Side-chain swaps in a minibinder against an endonuclease/exonuclease/phosphatase domain-containing protein

The target was an endonuclease/exonuclease/phosphatase domain-containing protein from Acereae.

Target sequence: MKTLVWNVRGFGNTRAFQVLLRLKQKHNPDLLFLVETKTDHVHMENVRVKLGFVSTLVVDSIERNGGLCLFWSSQVDINLFSFSQYHIDIQVSSHRDLLWRFTRFLWSSGGGSTASWIDIVTST

Starting binder sequence: MSIEELEAKLPNELNKLRKKLYEAKDSKELKKVEKKVKKFNKEVNKAMKNPPKDKKERKFFKSVLKSLLSMIKSQAARTKKAIKKQ

Co-folded model of the target and the binder:
Amino acid sequence: MKTLVWNVRGFGNTRAFQVLLRLKQKHNPDLLFLVETKTDHVHMENVRVKLGFVSTLVVDSIERNGGLCLFWSSQVDINLFSFSQYHIDIQVSSHRDLLWRFTRFLWSSGGGSTASWIDIVTST
Amino acid sequence: MSIEELEAKLPNELNKLRKKLYEAKDSKELKKVEKKVKKFNKEVNKAMKNPPKDKKERKFFKSVLKSLLSMIKSQAARTKKAIKKQ
Repeated sequence: MKTLVWNVRGFGNTRAFQVLLRLKQKHNPDLLFLVETKTDHVHMENVRVKLGFVSTLVVDSIERNGGLCLFWSSQVDINLFSFSQYHIDIQVSSHRDLLWRFTRFLWSSGGGSTASWIDIVTST
Repeated sequence: MSIEELEAKLPNELNKLRKKLYEAKDSKELKKVEKKVKKFNKEVNKAMKNPPKDKKERKFFKSVLKSLLSMIKSQAARTKKAIKKQ
């Protein structure tokens, strides 16, 4: 299972989408988690369709602050543990693998960093 | 419904429904699960009509509930397609 976490700091233009498309094609993640999207579920649903993910969980931004989006493929199953304005906490399992993976995402949203970042996590 | 009730209640209900959709093998089983999905959708829509009073909590509450509705509807549609291809 491969997870990509990206702090996009605004998913409002074509350039950000092109970067995401290249990352999707290069890494083919099972989970894609975007933070600081600064947009809403309507926009992220369109992105889901274009990228080919089967489902999404979106926390809308508030006055262009924050915003969370989780996409996942048909290769994994998601159990939702908890959520808030600032986190999504899930259990992830693969129906094809013998291994169960317990994955939890915690981060702070807000203005602590001025730069985008990408994290790629591979688990078995 | 409060934010705390949302966090305590809906994840377990959603996970149970997703499991039942995943286990549905034929149209008869799918139809039984779809009745439960309709009930879940009614409960979520009812909760959205009585949101928290705090502006930030209200926006969060509605955003999450809309996503849960979209998630379960999408999975039900995929299950239906998979059964029809059998």

All structures and binding outcomes here were predicted by computation, and none was measured.

The first step, Ser74→Ala in the binder's third helix, was predicted to be neutral and was not kept. Serine only grazed the target's Val54, and alanine brushed Val54 and Ser55, so the hydroxyl apparently contributed little.

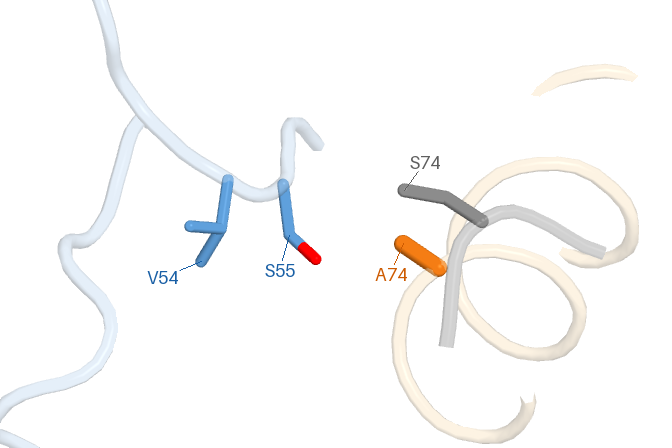
Ser74→Ala beside target Val54 and Ser55, with the old side chain gray, the new one orange and target residues blue. Only one of the repeated predictions is pictured each time, with dashes for its possible hydrogen bonds; the discussion ignores those that don't recur across predictions.

Lys56→Asn, in the same helix, scored level with the starting design and was set aside. Both side chains rested against Ile62 in a target loop, a contact that did not seem to need a positive charge.

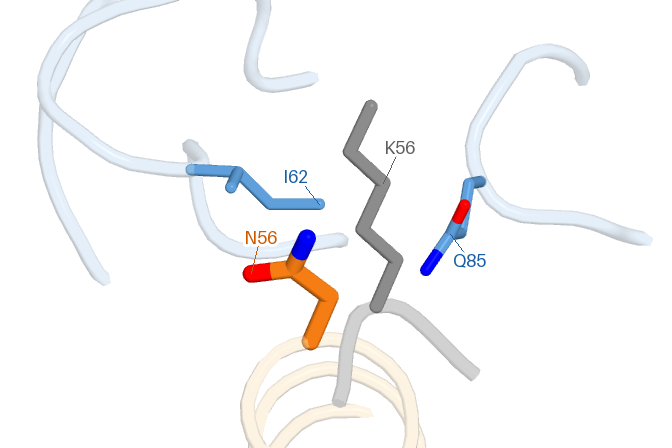
Lys56→Asn near target Ile62 and Gln85.

The next step combined Ala8→Val, Lys56→Asn and Arg78→Leu. The trio came out ahead in the prediction and became the working design. Position 8, in the first helix, had no stable target contact either way, and Asn56 still lay against Ile62. In the third helix, Arg78 had packed against the target's Val54 and hydrogen-bonded to its backbone, whereas leucine touched the target's Ser74. The binder's Lys66 and Ser67 also reached the target's His41. Asn56 had been neutral alone, but no single swap could be credited with the gain.

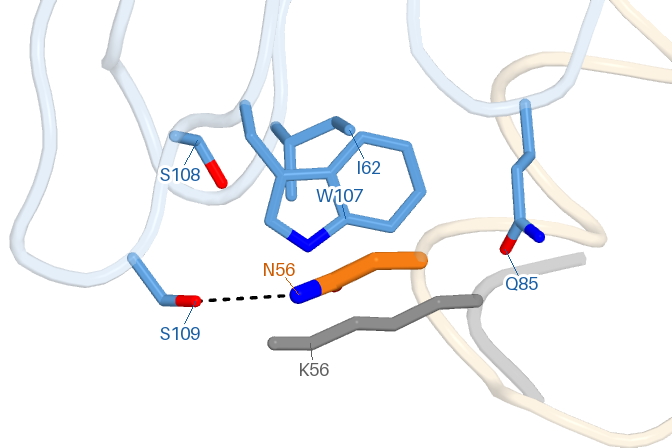
Lys56→Asn with target Ile62, Gln85, Trp107, Ser108 and Ser109.

Lys81→Ala made no appreciable difference in silico and was dropped. Neither residue at this third-helix position made lasting contact with the target.

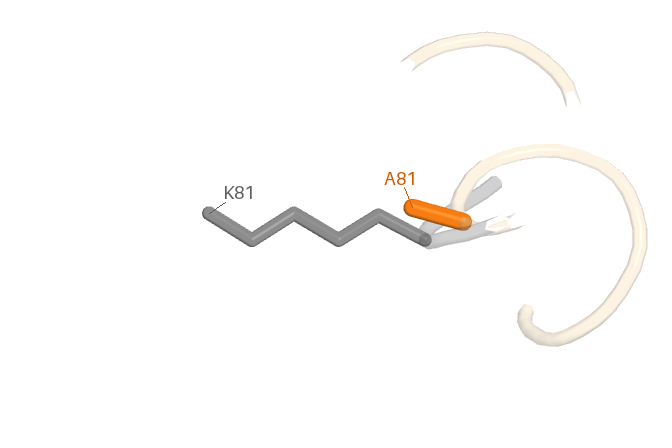
Lys81→Ala, with no target residue near enough to draw.

Leu68→Tyr, midway along the third helix, scored below the working design and was discarded. Leucine had lightly touched the target's Leu80, while the tyrosine variant could not be placed on the target with confidence. A bulky ring with a polar tip may have fitted poorly, but there were no reliable contacts to confirm this.

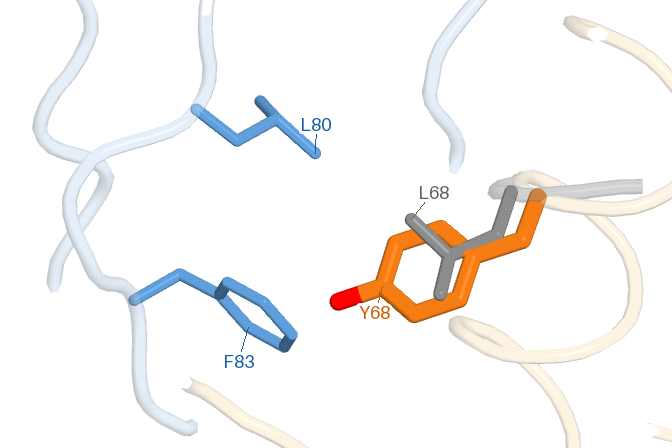
Leu68→Tyr near target Leu80 and Phe83.

With Lys59→Tyr, predicted binding was about unchanged, and lysine stayed. It had hydrogen-bonded to the backbone of the target's Ser61 and leaned on Ile62, while tyrosine found no steady partner. A new hydrogen bond from binder Glu57 to target Gln85 may have offset the loss.

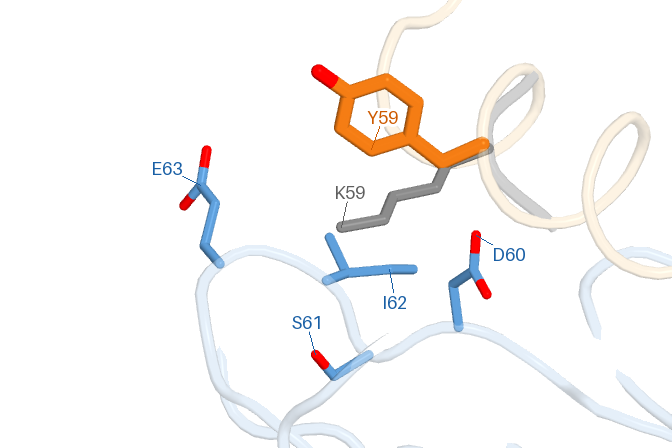
Lys59→Tyr beside the target loop from Asp60 to Glu63.

Tyr22→Lys, in the first helix, was predicted to boost binding and entered the working design. Tyrosine had no persistent target contact by this stage, but lysine formed a salt bridge with the target's Asp77. Pairing a flexible, positive side chain with that carboxylate was the likely benefit. Elsewhere, binder Glu7 gained a backbone-to-backbone hydrogen bond with target Phe83, and Lys59 lost its bond to Ser61.

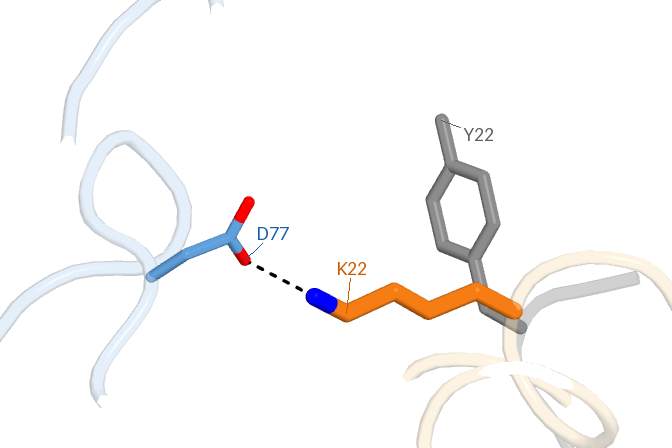
Tyr22→Lys beside target Asp77.

Phe61→Ile, in the third helix, outperformed the working design in silico and was carried forward. Phenylalanine had packed against the target's Phe83, and isoleucine reached Gln85 as well. The binder's Leu10 and Pro11 gained contacts with target Phe83 and Phe81 respectively, Glu7 moved its hydrogen bond to the Gln85 backbone, and Phe60 left Phe83 and Ser84. A smaller but still hydrophobic side chain may have let both helices settle more closely around this target strand.

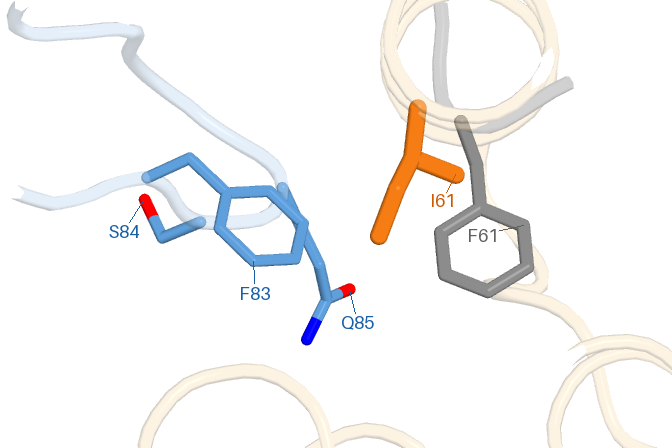
Phe61→Ile against target Phe83, Ser84 and Gln85.

Ser67→Asp was predicted to be strongly deleterious and was rejected. Serine, in the third helix, sat against the target's Val58 and hydrogen-bonded to its backbone. Aspartate kept a bond there and added contacts with His41 and Leu57, but the binder's Lys55 lost its salt bridge to target Glu63, and Asn56 and Lys59 came away from Ile62. A larger, charged group was probably hard to accommodate so close to the strand, despite the new contacts.

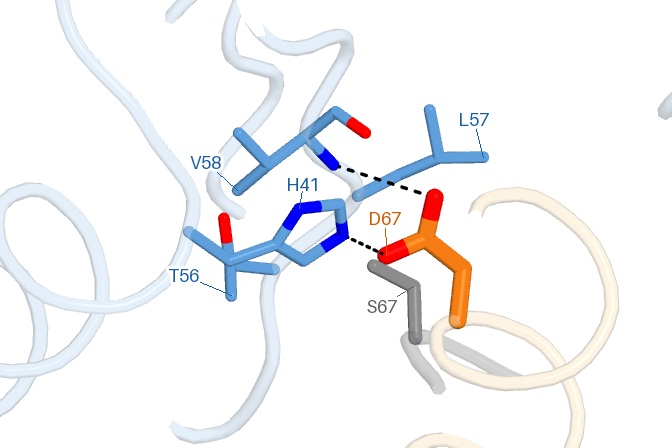
Ser67→Asp among target His41, Thr56, Leu57 and Val58.

Phe60→Val came out behind in the prediction, so phenylalanine remained. Its ring reached from the third helix into a pocket lined by the target's Val59, Gln85, Tyr86, His87, Ile88, Leu106 and Trp117. Valine touched only Val59 and Gln85, the binder shifted, and Glu7 and Leu10 lost contacts with the target. Valine seemed too small to fill the pocket.

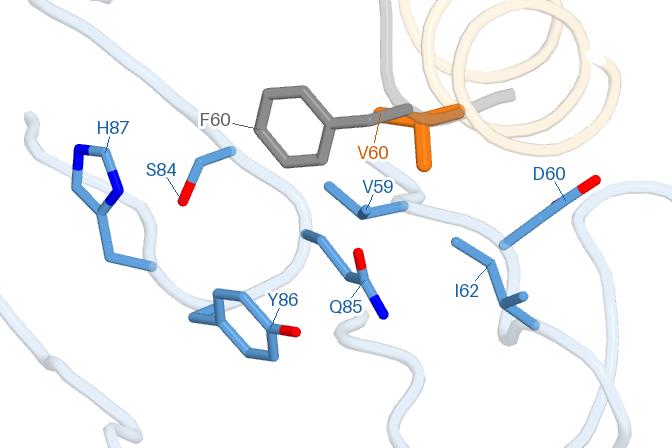
Phe60→Val with target Val59, Asp60, Ile62 and Ser84 through His87.

Ser74→Ala, now tried on the updated working design, was again predicted to be neutral and left out. As before, either residue merely skimmed the target around Val54.

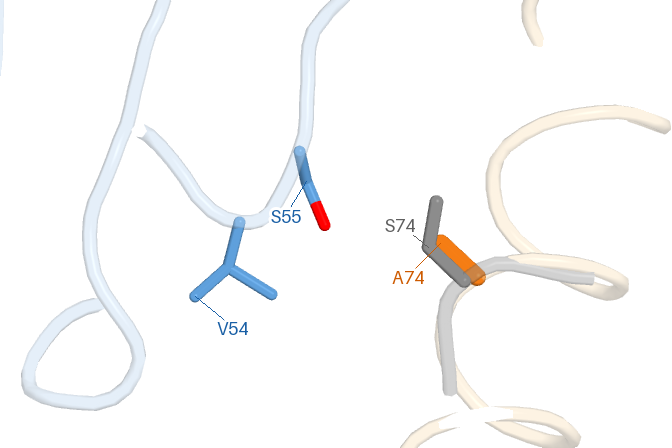
Ser74→Ala near target Val54 and Ser55.

Val64→Asn scored far below the working design and was not adopted. Valine, in the third helix, had packed against the target's Ile88. Asparagine met Phe83 instead, and the binder moved, breaking Glu7's hold on Ser84 and Gln85 and Leu10's on Phe83. Burying a polar amide among hydrophobic residues probably cost more than it returned.

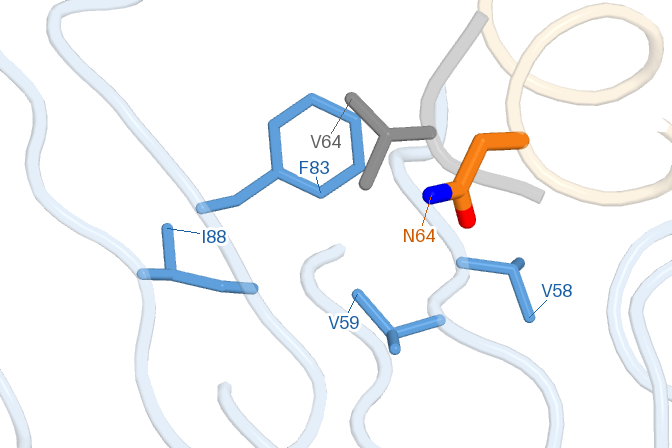
Val64→Asn among target Val58, Val59, Phe83 and Ile88.

Glu57→Leu was predicted to diminish binding sharply, and glutamate was retained. This third-helix residue had rested on the target's Tyr86, whereas leucine lay against Gln85. Binder Glu7, Leu10 and Pro11 all lost contacts. A polar residue may have suited this loop better, though the local contacts did not fully explain so large a drop.

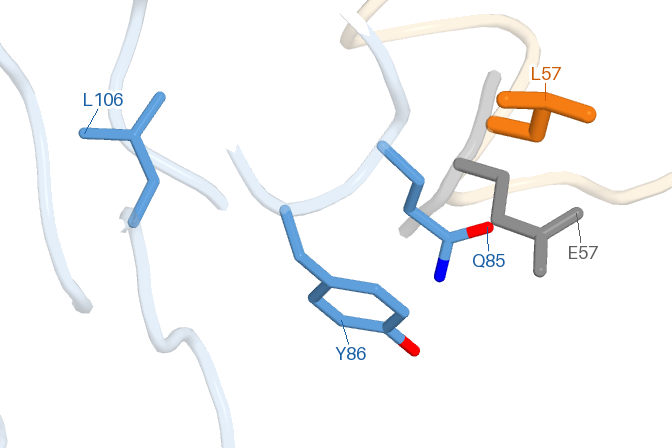
Glu57→Leu near target Gln85, Tyr86 and Leu106.

Phe60→Ile underperformed by a wide margin in silico and was discarded. Isoleucine touched the target's Val59, Ile62, Phe83 and Gln85 but gave up the ring's reach to Tyr86, His87, Ile88, Leu106 and Trp117. Together with the valine result, this suggested that the pocket needed size and shape as well as hydrophobicity. Why isoleucine fared worse than valine was unclear.

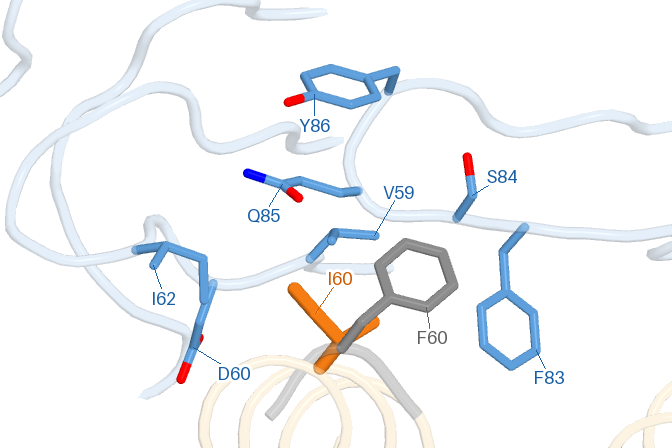
Phe60→Ile with target Val59, Asp60, Ile62 and Phe83 through Tyr86.

Ser67→Met came out far behind in the prediction and was set aside. Methionine exchanged serine's hydrogen bond to the Val58 backbone for packing against the target's Leu57 and Ile88. Binder Phe60 lost touch with target Leu106, and Met71 with Trp72. Since both charged and hydrophobic replacements did poorly, this site probably had room only for a small residue.

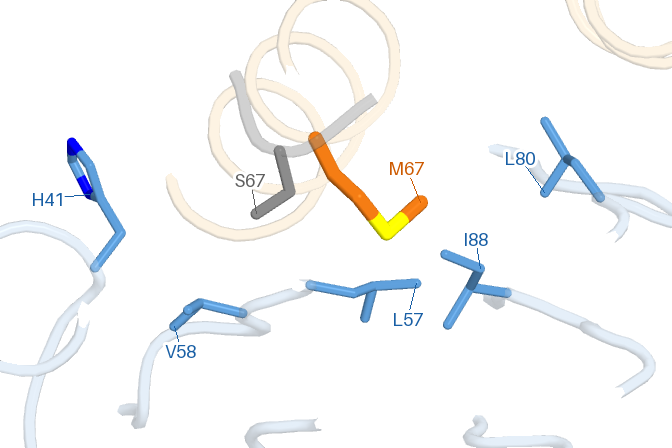
Ser67→Met among target His41, Leu57, Val58, Leu80 and Ile88.

Ile61→Thr scored well below the working design, which kept its isoleucine. Threonine held neither of the contacts with the target's Phe83 and Gln85, and the first-helix contacts that had arrived with isoleucine disappeared. Threonine is branched like isoleucine but shorter and polar, so the site appeared to favor a medium-sized hydrophobe.

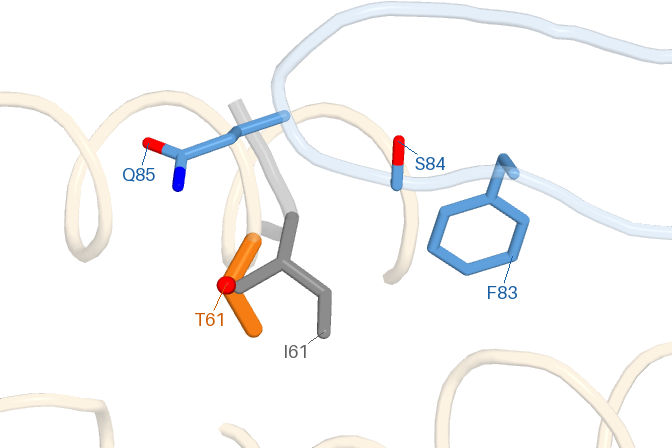
Ile61→Thr beside target Phe83, Ser84 and Gln85.

Arg18→Lys, in the first helix, was predicted to be beneficial and joined the working design. Arginine had hydrogen-bonded to the backbone of the target's Ile78. Lysine kept that bond while adding a salt bridge with Asp77 and a hydrogen bond to Asn79. With the charge unchanged, the gain likely came from how its compact amino group fitted among these partners.

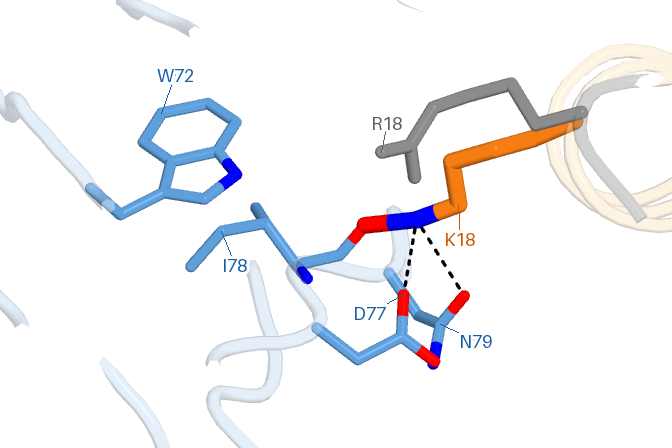
Arg18→Lys with target Trp72, Asp77, Ile78 and Asn79.

The best design overall carried Ala8→Val, Arg18→Lys, Tyr22→Lys, Lys56→Asn, Phe61→Ile and Arg78→Leu. It scored far above the starting design, with a confidently predicted interface.

Final binder sequence: MSIEELEVKLPNELNKLKKKLKEAKDSKELKKVEKKVKKFNKEVNKAMKNPPKDKNERKFIKSVLKSLLSMIKSQAALTKKAIKKQ

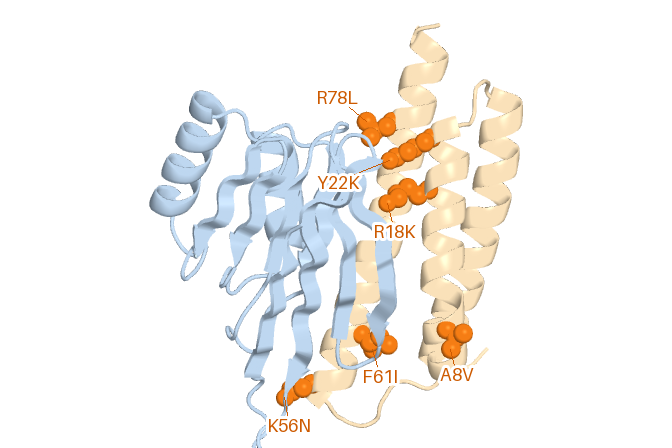
The final complex, with the target pale blue, the binder pale orange and side chains that differ from the start as orange spheres.

Against this target, the predictions favored a hydrophobic center in the binder's third helix: a large aromatic ring at 60 for the pocket around target Tyr86, Ile88 and Trp117, isoleucine at 61 against Phe83, valine at 64 against Ile88 and leucine at 68 against Leu80. They also favored a small serine at 67, bonded to the Val58 backbone, and glutamate at 57. In the first helix, they favored lysines at 18 and 22 facing target Asp77, and contacts from binder Glu7, Leu10 and Pro11 to the target's Phe81–Gln85 stretch tended to accompany the better designs.

Binder positions 56, 59, 74 and 81 tolerated the swaps tried. The changes to avoid, as modelled, were smaller branched residues at 60, polar residues at 61 or 64, larger residues at 67 or 68, and leucine at 57.